# Reading substitutions in a nanobody against a trigger factor FKBP domain

The starting design is a 122-residue nanobody modelled against the FKBP-type PPIase domain of trigger factor from Methylobacillus flagellatus.

Target sequence: GDKINISLIAYIDDQEVERTDENGLDLIIGEGGRFPAFESELSGNKAGSNKVFEIAYPEDHKPEQLAGKTVRYDVTFNTVEQAKLP

Starting nanobody: QVQLQESGGGLVQPGGSLRLSCSASGSSRRFSVMGWYRQALGKQRELVANIWSGGLTDYIDSVKGRFTISRDNAKNMVYLQMNSLKPEDTAVYFCNAYLLPPPRPGEEYDYWGQGTQVTVSS

Folding the sequences together gives this model.
Amino acid sequence: GDKINISLIAYIDDQEVERTDENGLDLIIGEGGRFPAFESELSGNKAGSNKVFEIAYPEDHKPEQLAGKTVRYDVTFNTVEQAKLP
Amino acid sequence: QVQLQESGGGLVQPGGSLRLSCSASGSSRRFSVMGWYRQALGKQRELVANIWSGGLTDYIDSVKGRFTISRDNAKNMVYLQMNSLKPEDTAVYFCNAYLLPPPRPGEEYDYWGQGTQVTVSS
Repeated sequence: GDKINISLIAYIDDQEVERTDENGLDLIIGEGGRFPAFESELSGNKAGSNKVFEIAYPEDHKPEQLAGKTVRYDVTFNTVEQAKLP
Repeated sequence: QVQLQESGGGLVQPGGSLRLSCSASGSSRRFSVMGWYRQALGKQRELVANIWSGGLTDYIDSVKGRFTISRDNAKNMVYLQMNSLKPEDTAVYFCNAYLLPPPRPGEEYDYWGQGTQVTVSS
């Protein structure tokens, strides 16, 4: 997967529940994370773009902290580096 | 290395109160959500309460109105005030901290303390 750096704010019921710091968060897309729906929203975006999306987690979701929650993510893609293939 | 340390457990009579504390150290990121789980003898571990870094809380129904979770983001501390304790609250209570979104290389998704015993008995 591609390497990206993002800035992220997450909301539940319009309340901010998570925010990245000024350095953002480095991720490798497709590395088998616990949040496949979240990771799928990160694919195919260009550096400099912003995307707002919601994920409704099922009541039986693991981890339980997200079960039954609808989380609105506001993501800015700071850098995008395409993966090299062997 | 991330370490979580609980304190505040003990033996109390029904109707009594205890305040649990948990300190988290060794993370370069703020934990997205911290919380308390409990495991009674012979039972599976169950969620008790969560608190997100922005202050949103969740409780299981059996503790609503009796337990209050709070956190200090600057100190990476989470607290559980337990009032009106019942024998059914007897369990080992575990502190939990969770990172969202997915962890960086070398990080785990979640971290657990070793637990602190709470016993409610006359």

Residues are numbered sequentially along each chain, not by an antibody scheme. All structures and binding effects described here come from computation rather than measurement.

The binder's CDR2 lies along the target's strands, with Trp52 and Leu56 against target Ile12 and Val17, and Asp58 paired with target Lys69. In CDR1, Ser32 hydrogen-bonds to target Glu18. CDR3 spreads Tyr98, Leu100, Pro101 and Pro102 over a hydrophobic surface that includes the target's Leu25, Phe35, Phe38 and Leu66. Each trial substitutes binder residues in the working design, the best one so far.

## Trial 1: S32A and L56Y

This pair is predicted to be tolerated, with no clear gain, so the working design stays. Ala32 in CDR1 still touches target Glu18 but cannot make serine's hydrogen bond. Tyr56 in CDR2 keeps leucine's contacts with target Ile12 and Val17 and also reaches Gln15. The changes may be individually mild, or they may cancel.

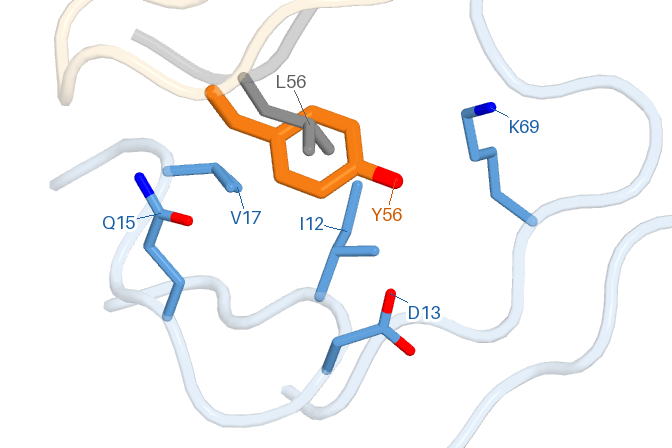
L56Y beside target Ile12, Gln15 and Val17, with the old side chain gray, the new one orange and target residues blue. Dashes in these pictures mark polar contacts in a single prediction; the text follows the consensus of the predictions, so the two can differ.

## Trial 2: P101K and Y109N

These CDR3 substitutions are predicted to boost binding, and both enter the working design. Pro101 lay against target Leu8, Leu25 and Phe38, whereas Lys101 forms a salt bridge with target Glu18. Asn109 gives up tyrosine's contacts with target Arg34 and settles against Phe35, while binder Glu108 now pairs with that arginine. The new charge pairing plausibly helps, though neither substitution can be credited alone.

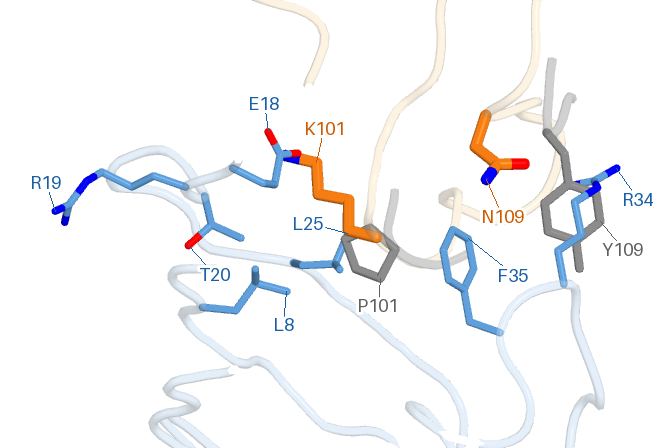
P101K and Y109N with target Glu18, Leu25, Arg34 and Phe35.

## Trial 3: G55A and N109P

The modelled interface deteriorates, and the pair is dropped. Gly55 in CDR2 only grazed target Gln15, and Ala55 finds no lasting partner. Pro109 loses asparagine's contact with target Phe35, and binder Tyr98 and Pro102 also leave that ring. Proline's constrained backbone may be disturbing how CDR3 wraps around it.

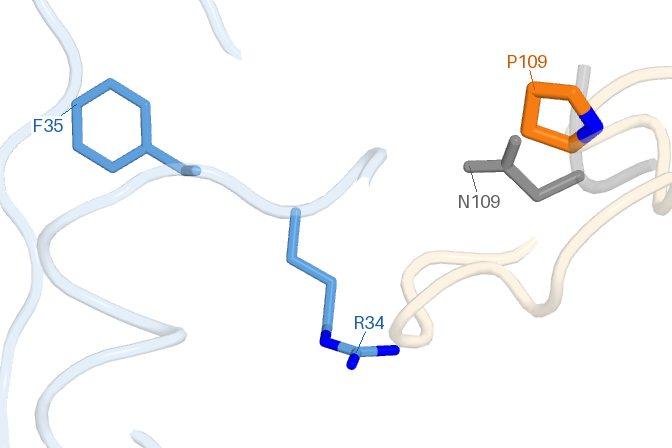
N109P near target Arg34 and Phe35.

## Trial 4: S32R and K101Q

Together these are predicted to impair binding severely and are not kept. No reliable pose emerges, so only the old contacts offer clues. Binder Ser32 and Lys101 both engaged target Glu18. Glutamine cannot form the salt bridge, and arginine, despite its complementary charge, may be too large for serine's place.

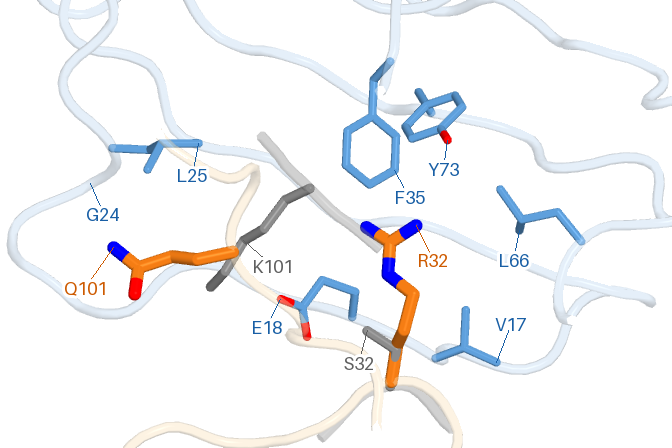
S32R and K101Q laid onto the earlier design's pose, near target Val17, Glu18 and Leu25.

## Trial 5: S32M and R104I

This variant is predicted to diminish binding and is set aside. Met32 touches target Glu18 without the hydrogen bond, and binder Lys101 loses its salt bridge there, perhaps crowded out by the longer side chain. In CDR3, Arg104 only brushed target Gly24 and Leu25, and Ile104 makes no persistent contact.

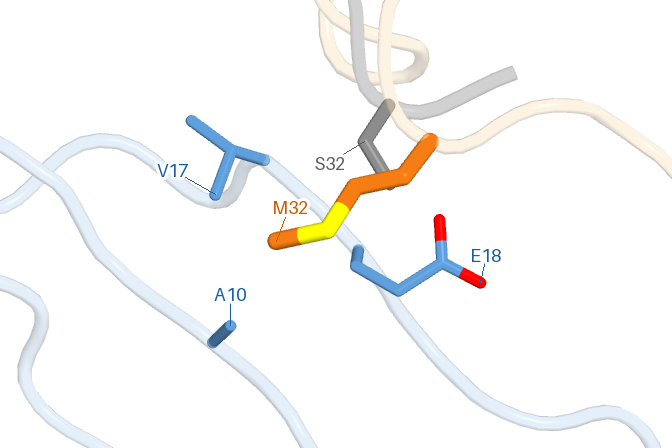
S32M beside target Ala10, Val17 and Glu18.

## Trial 6: W52Y and P102L

The pair is predicted to destabilize the complex greatly, so the working design stands. Binder Trp52 spanned target Ile12, Val17, Gln65 and Lys69, while Pro102 nestled among target Leu25, Leu27, Phe35 and Phe38. The variant cannot be placed with confidence. Tyrosine offers less ring surface and leucine removes a backbone constraint, so either could be responsible.

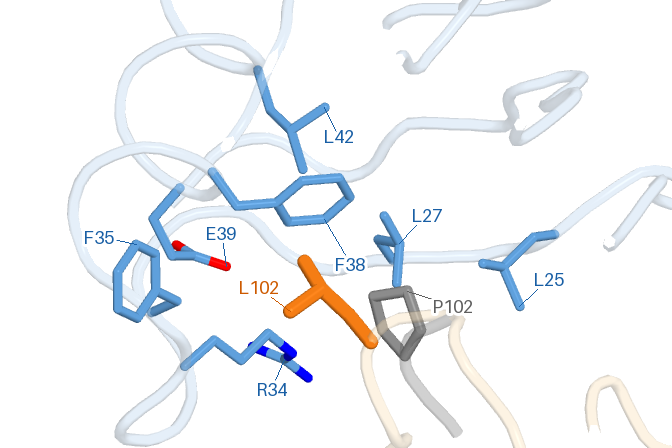
P102L among target Leu25, Leu27, Phe35 and Phe38.

## Trial 7: G54H and Y98T

These substitutions are predicted to be highly damaging and are discarded, with the binding pose left uncertain. Gly54 in CDR2 made only glancing contact with target Gln15 and Glu16. Binder Tyr98 covered target Phe35, Pro63, Gln65 and Leu66, a span that small, polar threonine is unlikely to fill.

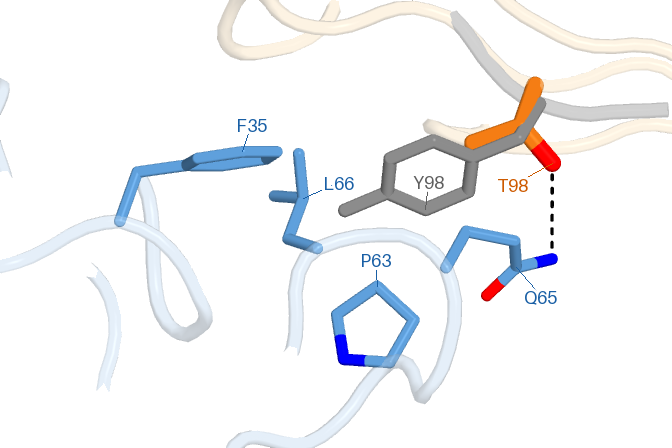
Y98T near target Phe35, Pro63, Gln65 and Leu66.

## Trial 8: G54A and N109E

Binding is predicted to diminish sharply, and neither change is retained. Again there is no dependable pose. Binder Gly54 contributed little contact, but its loop may need glycine's backbone freedom. Glu109 puts a charge where asparagine lay against target Phe35, and the nearby target Arg34 evidently does not rescue the pair.

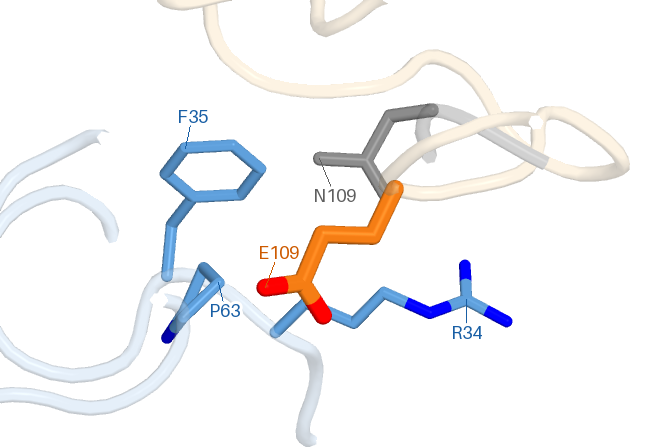
N109E laid onto the earlier design's pose, near target Arg34, Phe35 and Pro63.

## Trial 9: R30K and S53T

The modelled interface improves, and both substitutions join the working design. In CDR1, Lys30 loses the salt bridge that arginine had by now formed with target Glu16. In CDR2, Thr53 trades serine's hydrogen bond to the backbone of target Val17 for packing against that residue, which may suit its added methyl group. Binder Arg104 gains a hydrogen bond to the backbone of target Gly24. These contacts only partly explain the result.

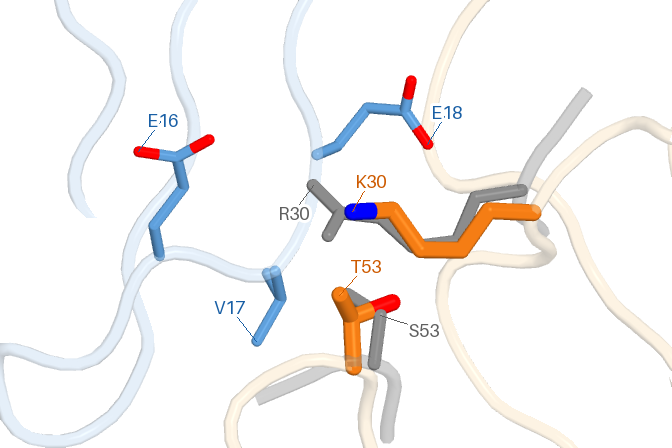
S53T and R30K beside target Glu16, Val17 and Glu18.

## Trial 10: V33L and T53I

Enlarging these side chains is predicted to impair binding heavily, and the variant is dropped. Leu33 in CDR1 still meets target Gln65, and binder Ile53 still meets target Val17. Binder Asp110 loses a hydrogen bond to that glutamine. Extra bulk may shift the fit, but such similar contacts hardly account for so large a setback.

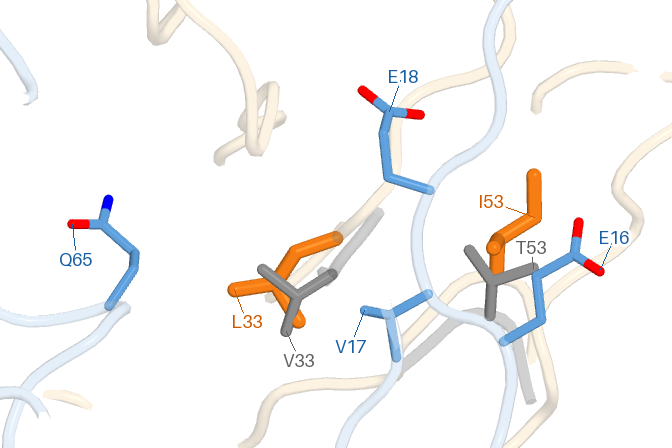
T53I and V33L with target Val17, Glu18 and Gln65.

## Trial 11: D58E and N109G

The combination is predicted to destabilize the complex and is not adopted. Glu58 preserves aspartate's salt bridge to target Lys69. Binder Asn109 now both hydrogen-bonds to target Arg34 and touches Phe35 in the working design, and glycine does neither. Binder Glu108 also loses its salt bridge to Arg34, making this end of CDR3 the likelier source of trouble.

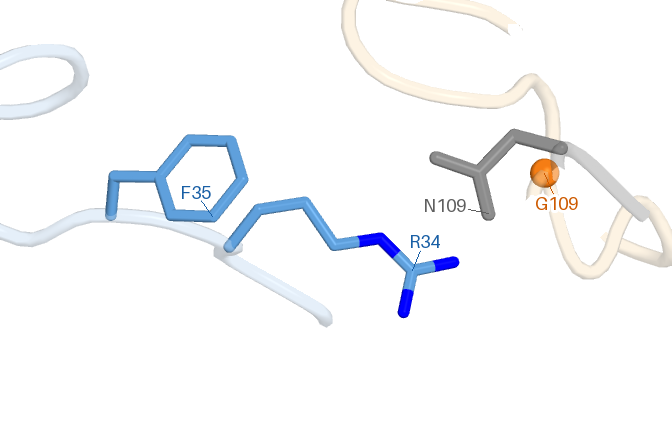
N109G near target Arg34 and Phe35.

## Trial 12: P102L and N109D

Here the modelled interface deteriorates markedly, so the working design is unchanged. Binder Asp109 forms a salt bridge with target Arg34 but leaves Phe35. Binder Leu102 merely skims target Leu25 and Leu27, abandoning proline's contacts with Phe35, Phe38 and Glu39. Proline's compact ring seems to matter more at this site than hydrophobicity alone.

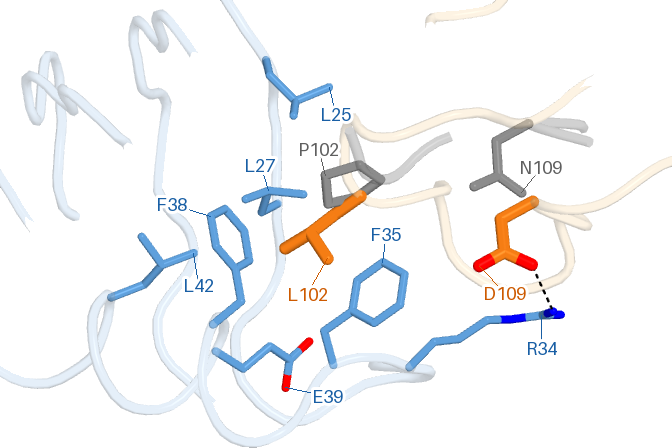
P102L and N109D with target Leu25, Leu27, Arg34, Phe35 and Phe38.

## Trial 13: W52M and N109W

A steep loss of binding is predicted, and both substitutions are discarded. No trustworthy pose is found. Flexible methionine probably cannot reproduce the broad face that binder Trp52 presents to target Ile12, Val17 and Lys69. Binder Trp109 replaces a small amide with a bulky ring beside target Arg34 and Phe35.

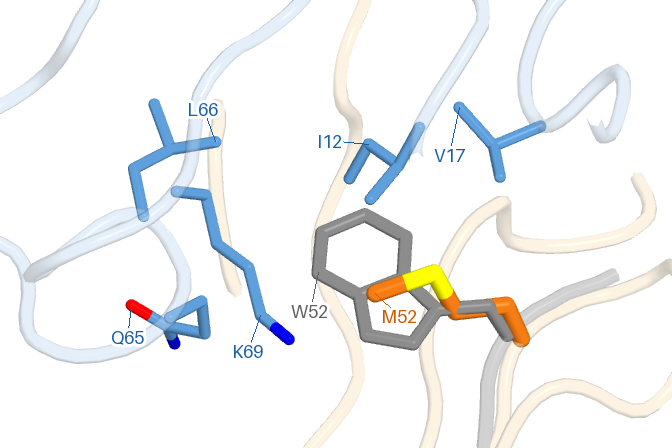
W52M laid onto the earlier design's pose, near target Ile12, Val17 and Lys69.

## Trial 14: T53P and L56H

These CDR2 changes are predicted to be very damaging and are not carried forward. Pro53 shifts from target Val17 to Glu18, while His56 keeps leucine's contact with target Ile12 and adds Val17. Binder Leu100 loses target Leu66 and Val71. Proline may distort CDR2 enough to unsettle the neighbouring CDR3.

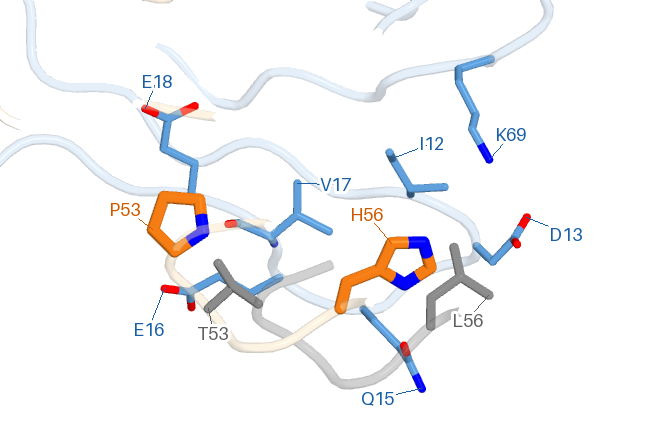
L56H and T53P beside target Ile12, Val17 and Glu18.

## Trial 15: G54H and E108I

The pair is predicted to impair binding, and the working design remains. Binder His54 makes only faint contact with target Gln15, Glu16 and Val17, while neighbouring Thr53 and Leu56 lose their packing. In CDR3, Ile108 forfeits glutamate's salt bridge to target Arg34. G54H yields a pose here, which suggests that Y98T contributed to the larger loss in trial 7.

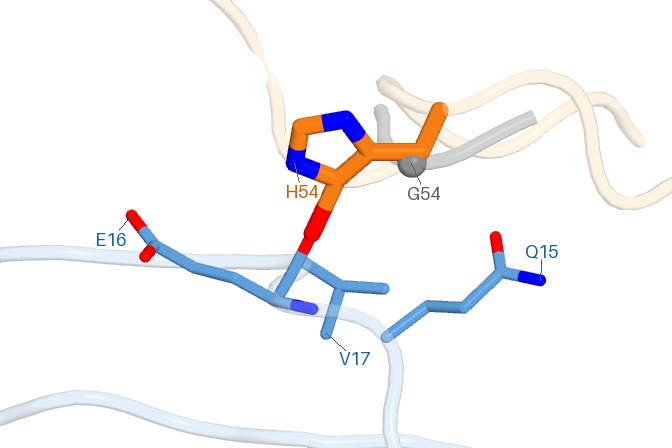
G54H beside target Gln15, Glu16 and Val17.

## Trial 16: L56R and Y98V

This variant is predicted to destabilize the complex substantially and is dropped. Binder Arg56 gains a salt bridge to target Asp13 and hydrogen bonds to Gln15 and the Ile12 backbone, although binder Asp58 loses target Lys69. Binder Val98 retains target Pro63 and Gln65 but no longer reaches Phe35 or Leu66. The added polar contacts apparently cannot offset these losses.

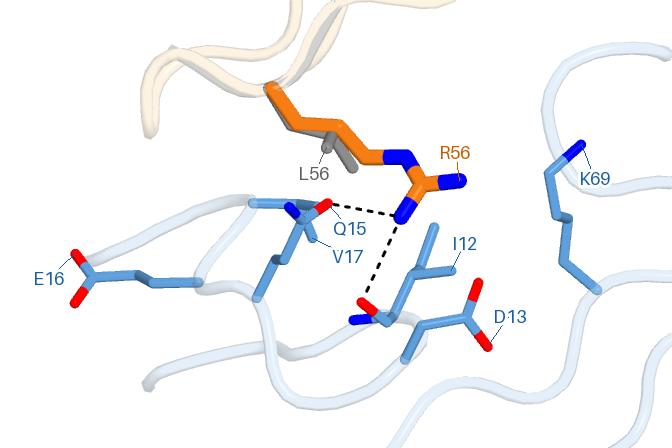
L56R near target Ile12, Asp13, Gln15 and Lys69, with the old binder laid onto the new pose.

## Trial 17: Y98F and L99V

These CDR3 substitutions are predicted to improve binding and become part of the working design. Phe98 keeps tyrosine's contacts with target Phe35, Pro63, Gln65 and Leu66. Val99, like leucine, only brushes target Glu18 and Phe35. Unchanged contacts do not explain the gain, though shedding a hydroxyl may suit this largely nonpolar patch.

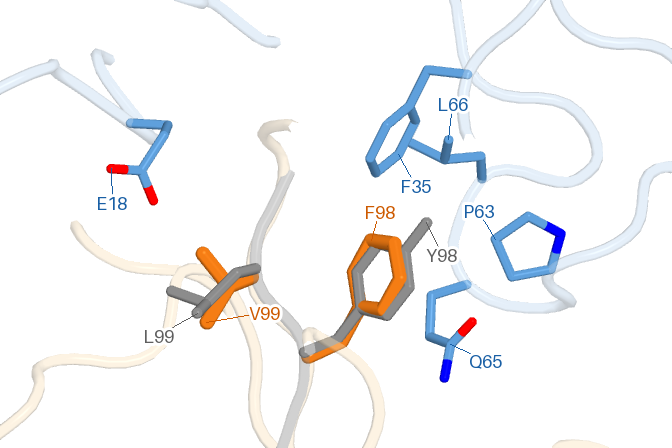
Y98F and L99V with target Glu18, Phe35, Pro63, Gln65 and Leu66.

## Trial 18: W52F and P102K

The prediction is for greatly diminished binding, with no convincing pose, so neither change is kept. Binder Phe52 is aromatic but smaller than the tryptophan that covered target Ile12, Val17 and Lys69. Binder Lys102 brings a flexible, charged chain to proline's seat among target Leu25, Leu27, Phe35 and Phe38. Both are plausible causes.

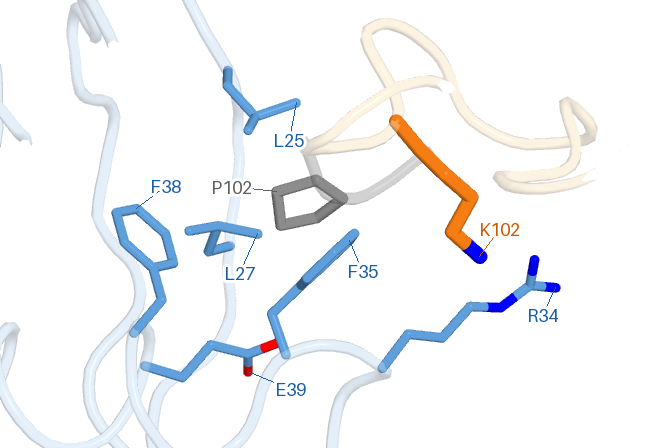
P102K laid onto the earlier design's pose, among target Leu25, Leu27, Phe35 and Phe38.

## The resulting design

The best design comes from trial 17 and carries R30K, S53T, Y98F, L99V, P101K and Y109N. It is predicted to bind far better than the start, with moderate confidence in the modelled interface.

Final nanobody: QVQLQESGGGLVQPGGSLRLSCSASGSSRKFSVMGWYRQALGKQRELVANIWTGGLTDYIDSVKGRFTISRDNAKNMVYLQMNSLKPEDTAVYFCNAFVLKPPRPGEENDYWGQGTQVTVSS

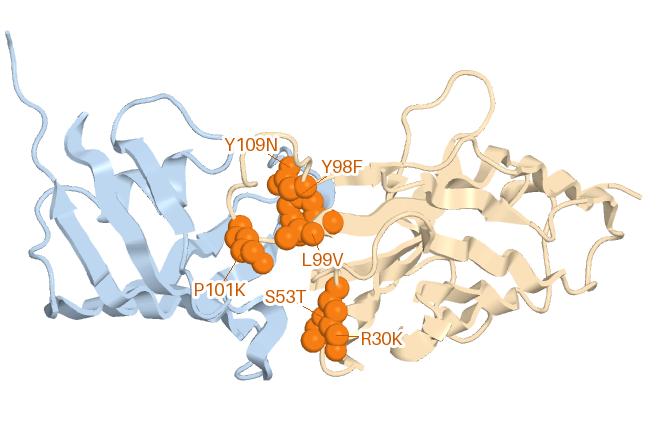
The final complex, with the target pale blue, the binder pale orange and side chains that differ from the start as orange spheres.

## What this target wants from a binder

Because substitutions came in pairs, these preferences are inferences. The predictions favor a closely fitted hydrophobic centre: binder Phe98 and Leu100 against target Phe35 and Leu66, Pro102 among target Leu25, Leu27, Phe35 and Phe38, and Trp52 over target Ile12 and Val17. Every variant that replaces Trp52 or Pro102, or removes the aromatic ring at 98, fares much worse.

Around that centre, they favor complementary charges: binder Lys101 for target Glu18, Asp58 for target Lys69, and Glu108 for target Arg34. Small side chains suit binder positions 32 and 53, with serine hydrogen-bonding to target Glu18 and threonine lying against target Val17. Asparagine at 109 serves both target Arg34 and Phe35.

The predictions argue against long side chains at 32, isoleucine or proline at 53, replacing Gly54, and gaining a peripheral salt bridge at the expense of central packing.